# Substitutions in a nanobody against a putative phosphoribosyltransferase

A cysteine, the only one at the site, sits on a strand beside a helix rich in glutamine. This surface belongs to the target, a putative phosphoribosyltransferase from Actinomycetota, possibly a single domain of the protein. The binder was a 126-residue nanobody. Every structure and every statement about binding below came from computational prediction, with nothing measured.

Target sequence: MNVRAVVSRGGRPDLAGDSLGSVVAPTLLIVGGRDQVVLELNQRAQAVIPGKCQLTVVPGATHLFEEPGTLEQVAKLACDWFIDHLCGPGPSG

Starting nanobody: QVQLVESGGGSVQAGGSLRLSCAASGNTGIIAVMGWFRQAPGKEREGVAALNTYIGSTYYADSVKGRFTVSLDNAKNTVYLQMNSLKPEDTALYYCAASRTVTNPLREFFKNVKYWGQGTQVTVSA

Predicted starting complex, target first:
Amino acid sequence: MNVRAVVSRGGRPDLAGDSLGSVVAPTLLIVGGRDQVVLELNQRAQAVIPGKCQLTVVPGATHLFEEPGTLEQVAKLACDWFIDHLCGPGPSG
Amino acid sequence: QVQLVESGGGSVQAGGSLRLSCAASGNTGIIAVMGWFRQAPGKEREGVAALNTYIGSTYYADSVKGRFTVSLDNAKNTVYLQMNSLKPEDTALYYCAASRTVTNPLREFFKNVKYWGQGTQVTVSA
């Protein structure tokens, strides 16, 4: 099975360990702005993922994204990512 | 929605310095990368510098390394471009730019801009 696009919300590099070097699908890493430990882990993961990989922060969010508006921001980010990478190329640059 | 407004452009003789400012307003908490482009007359717009607002890491085009410095004042939501040892070839319209995501490598920011400023002119005379 070939994965075509990935979105991670508050994810951990523990998903992949050595397998991060094999992630070629376009990947969006979403981390809460108050979640500094997880942010650092995701920055490290971003550095070793060979495929397209972008990292964004949801301001004010913690690990669980329970703060008002934070899950809505995640949903918008994820929707845009999937539209961009499952429906066509990303923005022209 | 994010708005970017540049200031600080002007004319200077070669060897001089200028500091550009870009004030961000609106929903500024979503800004992950801020940076600068420039476009000289008759040339393609090119990336100059970028700053990852999460960790403070930076990227500089080779033509400006050692002469230009990008920095951020979080309290004012303002990014600066300090331009030293200016040369006539630095003459251009300078644009502030921003994105919601950090790319890897950071220089890919220049292909991932979501918000643009209006531009401020820098003119360097011989």

Residues are numbered sequentially along each chain, without an antibody numbering scheme. In the starting model, the binder's CDR3 ran along the target strand containing Cys53, with binder Val102 pairing its backbone with target Leu55. Tyr54 of CDR2 lay against target Leu39, Leu55, Thr56 and Val57. Each mutant was compared with the parent sequence, meaning the best design up to that point.

## R100T

R100T in CDR3 gave a predicted loss. Binder Arg100 had hydrogen-bonded through its backbone to target Thr56 and rested against Leu77. Threonine retains that backbone but has much less reach, which may have mattered, although the mutant could not be placed reliably enough to tell. Arginine stayed.

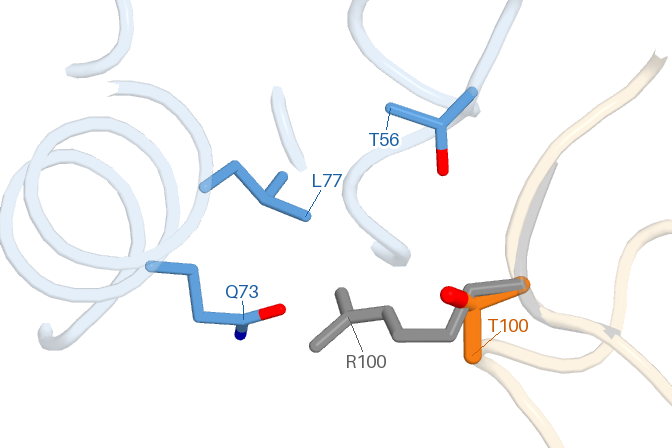
R100T, overlaid on the parent pose near target Thr56, Gln73 and Leu77, with the old side chain in gray, the new one in orange and target residues in blue. Only one of the repeated predictions is pictured each time, with dashes for its possible hydrogen bonds; the description keeps to bonds found in a majority of the models.

## I55T

With I55T in CDR2, predicted affinity fell sharply. Binder Ile55 had only grazed target Gln43, yet the threonine mutant found no convincing binding position. So faint a contact did not explain the size of the loss, and isoleucine was retained.

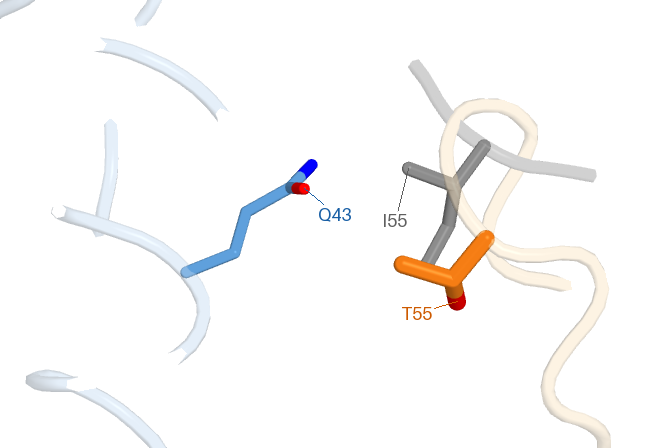
I55T beside target Gln43.

## G29S and A32L

Together, G29S and A32L in CDR1 produced a large predicted gain. Binder Ala32 had made no lasting contact, whereas Leu32 settled against target Leu39, Leu55 and Val57, a hydrophobic patch between helix and strand. Position 29 stayed peripheral, exchanging a light touch on target Pro59 for others on Gly33, Gln36 and Leu39.

The nanobody also shifted. Its Ile30 reached target Val57, while its Tyr54 left Leu55, Thr56 and a hydrogen bond to the Val57 backbone for the helical Glu40 and Gln43. Covering the patch with leucine was a plausible source of the gain, but this mutant alone could not separate the substitutions. Both entered the parent sequence.

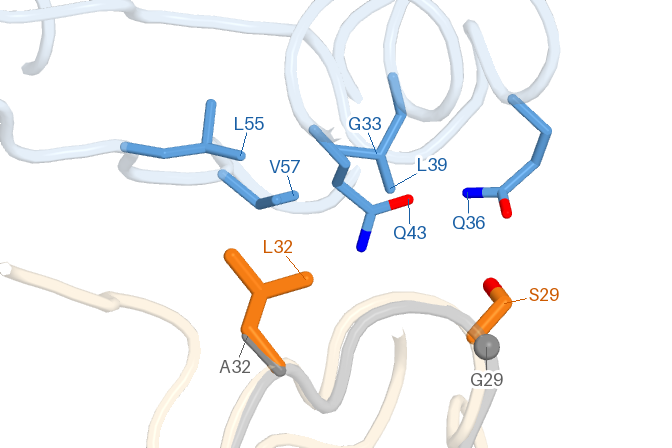
G29S and A32L, with the old binder overlaid on the new pose, near target Gly33, Gln36, Leu39, Gln43, Leu55 and Val57.

## I30R and L32I

The pairing of I30R and L32I was strongly disfavored by the calculation. Binder Ile30 had lain against target Val57 and Pro59, and Leu32 against the hydrophobic patch, but the mutant had no dependable pose. A charge on a nonpolar surface, the altered branching at position 32, or both could have been responsible. Neither was kept.

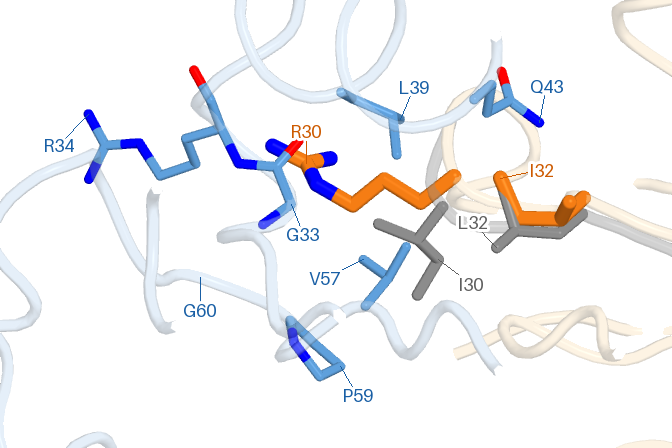
I30R and L32I among target Gly33, Arg34, Leu39, Gln43, Val57, Pro59 and Gly60.

## T103S

T103S in CDR3 was predicted to be tolerated, with no real change. Serine preserved the hydrogen bond from binder Thr103 to target Gln54 but lost its packing against Lys52 and Gln54. Elsewhere, binder Ile30 picked up target Gly33. The threonine methyl group appeared dispensable, but with nothing gained, the parent sequence stood.

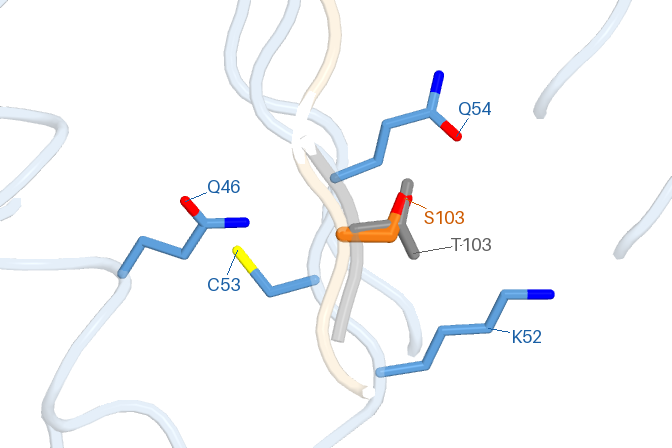
T103S near target Gln46, Lys52, Cys53 and Gln54.

## S29L and Y115H

The mutant carrying S29L and Y115H was less likely to bind, by the model. Leu29 in CDR1 still skimmed target Gln36 and Leu39 but no longer Gly33, and His115 in CDR3 lost the tyrosine's faint touch on target Pro59. These marginal changes did not identify a cause, and both substitutions were dropped.

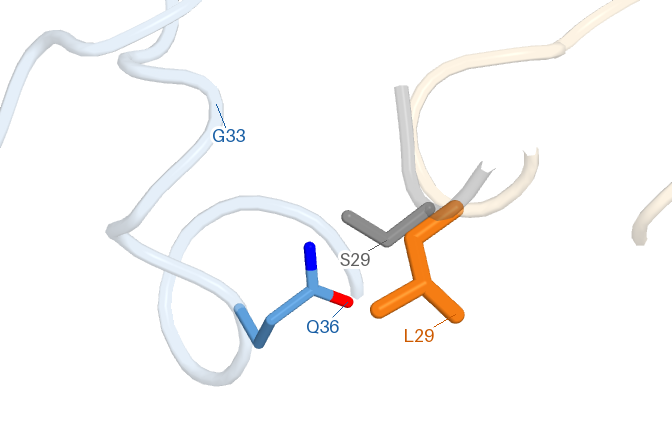
S29L beside target Gly33 and Gln36.

## I30S

Predicted affinity fell with I30S. The small, polar serine still met target Val57 but lost Pro59, and the side chain of binder Arg100 gave up a hydrogen bond to the Val57 backbone. Isoleucine probably covered this nonpolar surface better and may have steadied the nearby arginine. It remained in place.

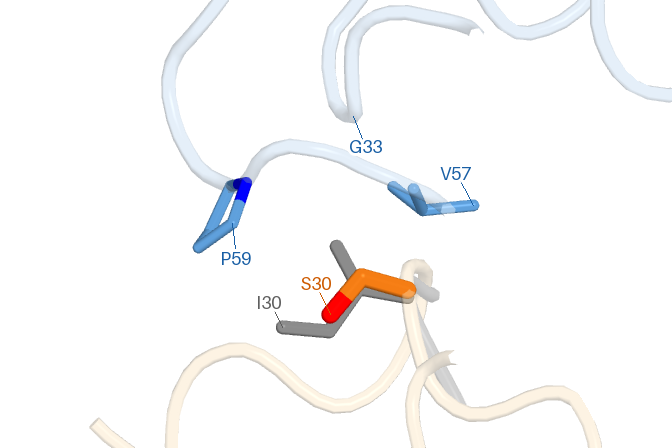
I30S near target Gly33, Val57 and Pro59.

## P105D

P105D in CDR3 was predicted to be advantageous. Neither proline nor aspartate made sustained contact with the target. However, binder Glu108 formed a salt bridge with target Lys52, while binder Thr103 stopped packing against that lysine. The effect seemed indirect: removing the proline ring may have let the loop relax, or the added negative charge may have suited the lysine's surroundings. Asp105 joined the parent sequence.

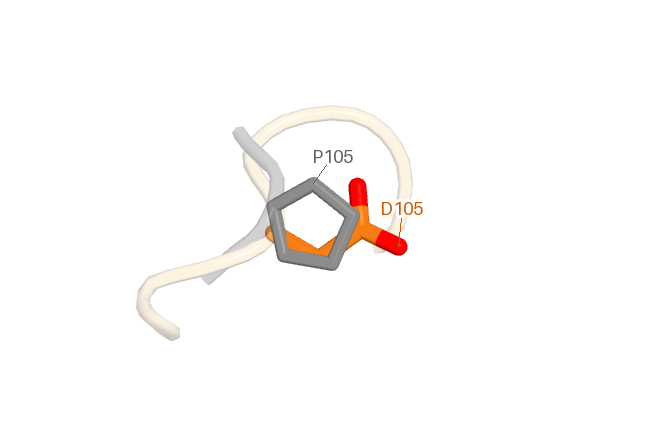
P105D, with no target residue close enough to be drawn.

## T103Y

T103Y left predicted affinity essentially unchanged. Binder Thr103 had packed against target Gln54; tyrosine did so too, hydrogen-bonded to it, and extended to Lys52 and Trp81. Meanwhile, the salt bridge from binder Glu108 to Lys52 disappeared. The changes may have offset each other, or neither may have counted for much. Threonine stayed.

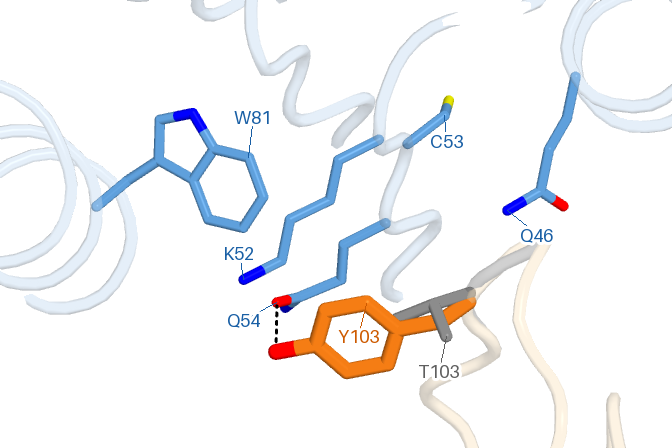
T103Y among target Gln46, Lys52, Cys53, Gln54 and Trp81.

## R100S and V102T

Combining R100S and V102T led to a predicted loss. In the parent, binder Arg100 lay along target Val57 and Pro59 and hydrogen-bonded through its side chain to the Val57 backbone. Serine kept only the pairing between backbones. Thr102 retained valine's backbone bonds to target Gln46 and Leu55 but lost its packing on Leu55. Backbone bonding therefore seemed insufficient to make up for the side chains, though their separate contributions were unresolved. Neither substitution was carried forward.

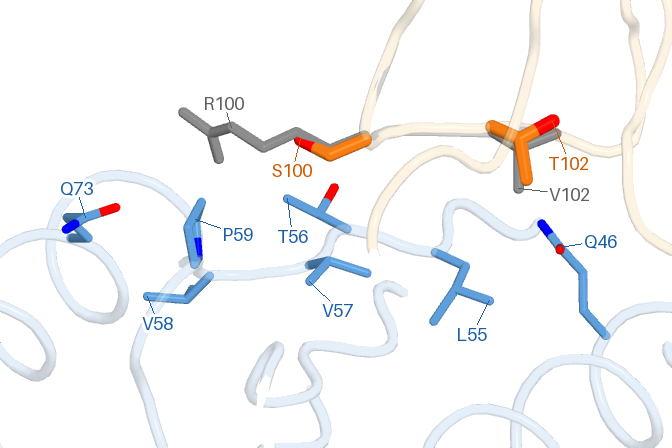
R100S and V102T near target Gln46, Leu55, Thr56, Val57, Val58, Pro59 and Gln73.

## I55V

The calculation was indifferent to I55V. Binder Ile55 now just brushed target Ala47, and valine did the same. Tolerance of valine but not threonine suggested a preference for a nonpolar residue, although threonine had been tried in the earlier pose. The parent sequence was unchanged.

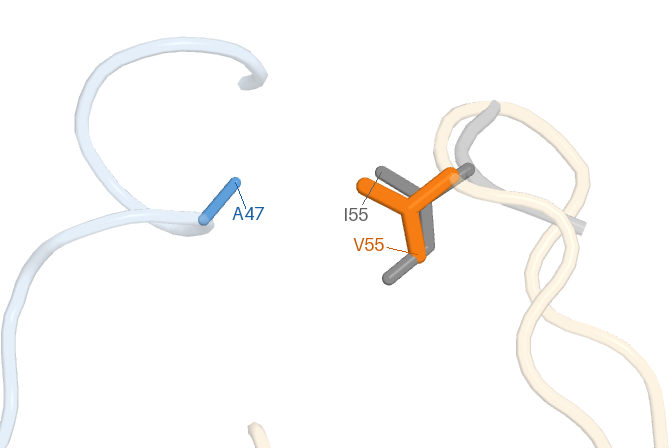
I55V beside target Ala47.

## I30F

I30F was disfavored by the calculation. Phenylalanine kept isoleucine's contacts with target Val57 and Pro59 but lost Gly33, and binder Val102 no longer packed against target Leu55. With serine also unfavorable, the position appeared to need a particular size and shape as well as hydrophobicity. Ile30 was retained.

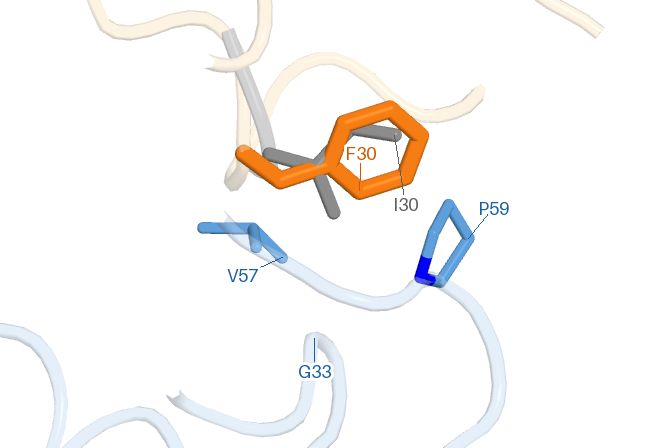
I30F near target Gly33, Val57 and Pro59.

## N104L

N104L in CDR3 was predicted to be damaging. The side chain of binder Asn104 had hydrogen-bonded to the backbone of target Ile49, Gly51 and Cys53, and the residue also packed against Cys53 and paired backbones with it. Leucine made only glancing contact with Gln46, Ala47 and Cys53. It is similar in size but lacks the amide, which this stretch of exposed backbone probably required. Asparagine stayed.

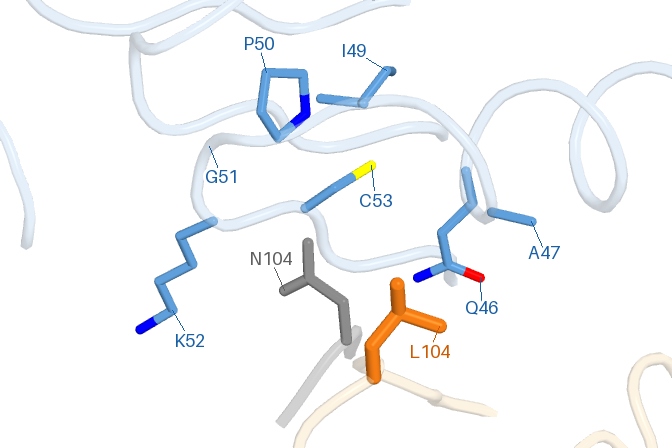
N104L among target Gln46, Ala47, Ile49, Pro50, Gly51, Lys52 and Cys53.

## S29L and Y54V

With S29L and Y54V, the nanobody was far less likely to bind, by the model. Binder Tyr54 had spanned Glu40, Gln43 and Arg44 on the target helix and hydrogen-bonded to Glu40. Valine, short and without a hydroxyl, reached only Gln43. Leu29 again lost the light touch on target Gly33. The missing tyrosine was the more obvious explanation, but S29L had appeared in another unfavorable mutant and could have contributed. Both were discarded.

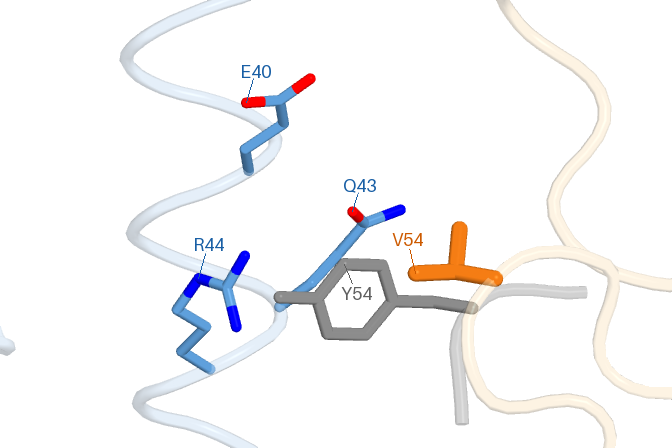
Y54V beside target Glu40, Gln43 and Arg44.

## L32A

Reverting to alanine with L32A caused a large predicted loss. Binder Leu32 had covered target Leu39, Leu55 and Val57, and without it the model could not settle on a pose. Because Ser29 and Asp105 were still present, this isolated the leucine and supported it as the main source of the earlier CDR1 gain. A methyl group was presumably too short to fill the space. Leucine was kept.

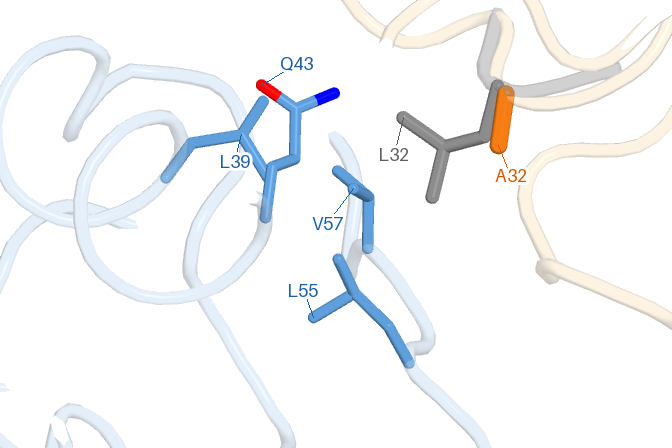
L32A, overlaid on the parent pose near target Leu39, Gln43, Leu55 and Val57.

## L32I and Y115N

Predicted affinity dropped steeply with L32I and Y115N. Ile32 kept target Leu55 but traded Leu39 and Val57 for Gln43, while Asn115 lost the slight contact with target Pro59. Binder Asn52 gained a hydrogen bond to Gln43, but binder Tyr54 and Val102 lost their packing on target Arg44 and Leu55, respectively. Isoleucine branches closer to the backbone than leucine and may have fitted the patch poorly, although it was never tested alone. Neither substitution was adopted.

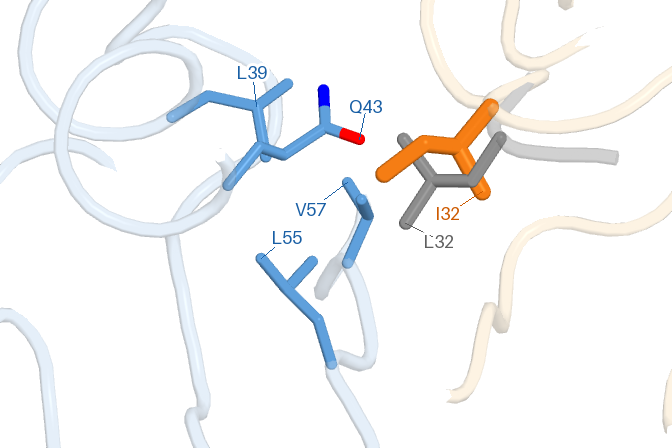
L32I near target Leu39, Gln43, Leu55 and Val57.

## T101R and E108Y

T101R with E108Y, both in CDR3, was predicted to be severely damaging. Binder Thr101 had packed against target Gln54 and hydrogen-bonded to Thr56, and Glu108 had paired with target Lys52. No reliable complex emerged for the mutant. Arginine may have crowded the strand, and tyrosine could not form the salt bridge, but their effects were not separable. The parent sequence was retained.

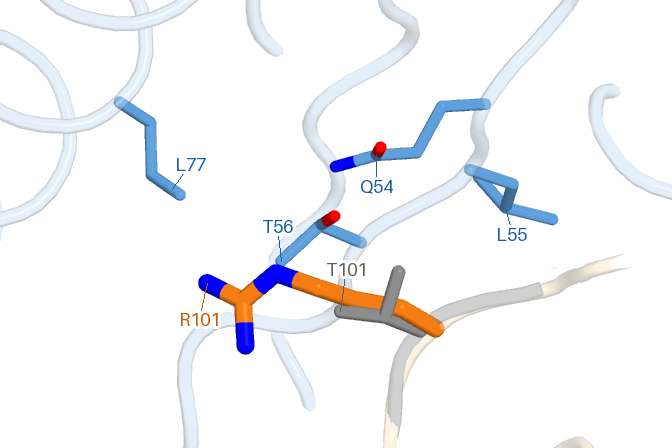
T101R, overlaid on the parent pose near target Gln54, Leu55, Thr56 and Leu77.

## The final design and the target's preferences

The best design carried G29S, A32L and P105D. It had a confidently modelled interface and was predicted to bind far better than the starting nanobody.

Final nanobody: QVQLVESGGGSVQAGGSLRLSCAASGNTSIILVMGWFRQAPGKEREGVAALNTYIGSTYYADSVKGRFTVSLDNAKNTVYLQMNSLKPEDTALYYCAASRTVTNDLREFFKNVKYWGQGTQVTVSA

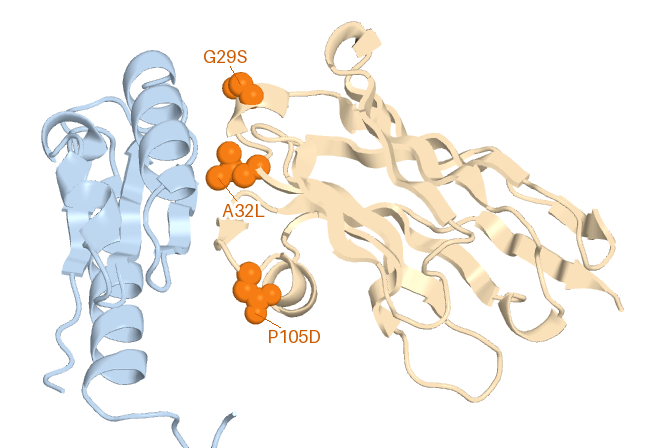
The final complex, with the target in pale blue, the binder in pale orange and side chains that differ from the start as orange spheres.

The predictions favored leucine at binder position 32, covering target Leu39, Leu55 and Val57, with a medium-sized aliphatic residue, Ile30, continuing onto Pro59. They also favored CDR3 pairing with the target strand, supported by the long Arg100 along Val57 and Pro59 and by the Asn104 amide bonded to the backbone from Ile49 to Cys53. Binder Tyr54 on the helix, Thr101 at target Thr56, nonpolar Val102 at target Leu55 and Glu108 at target Lys52 completed the interface, though these were replaced only in double mutants. Aspartate was preferred to proline at binder position 105, while position 103 accepted serine or tyrosine and position 55 accepted valine.

The calculations argued against shrinking binder Leu32, placing a small polar or aromatic residue at position 30, shortening Arg100, removing the Asn104 amide and, at least in the starting pose, making position 55 polar.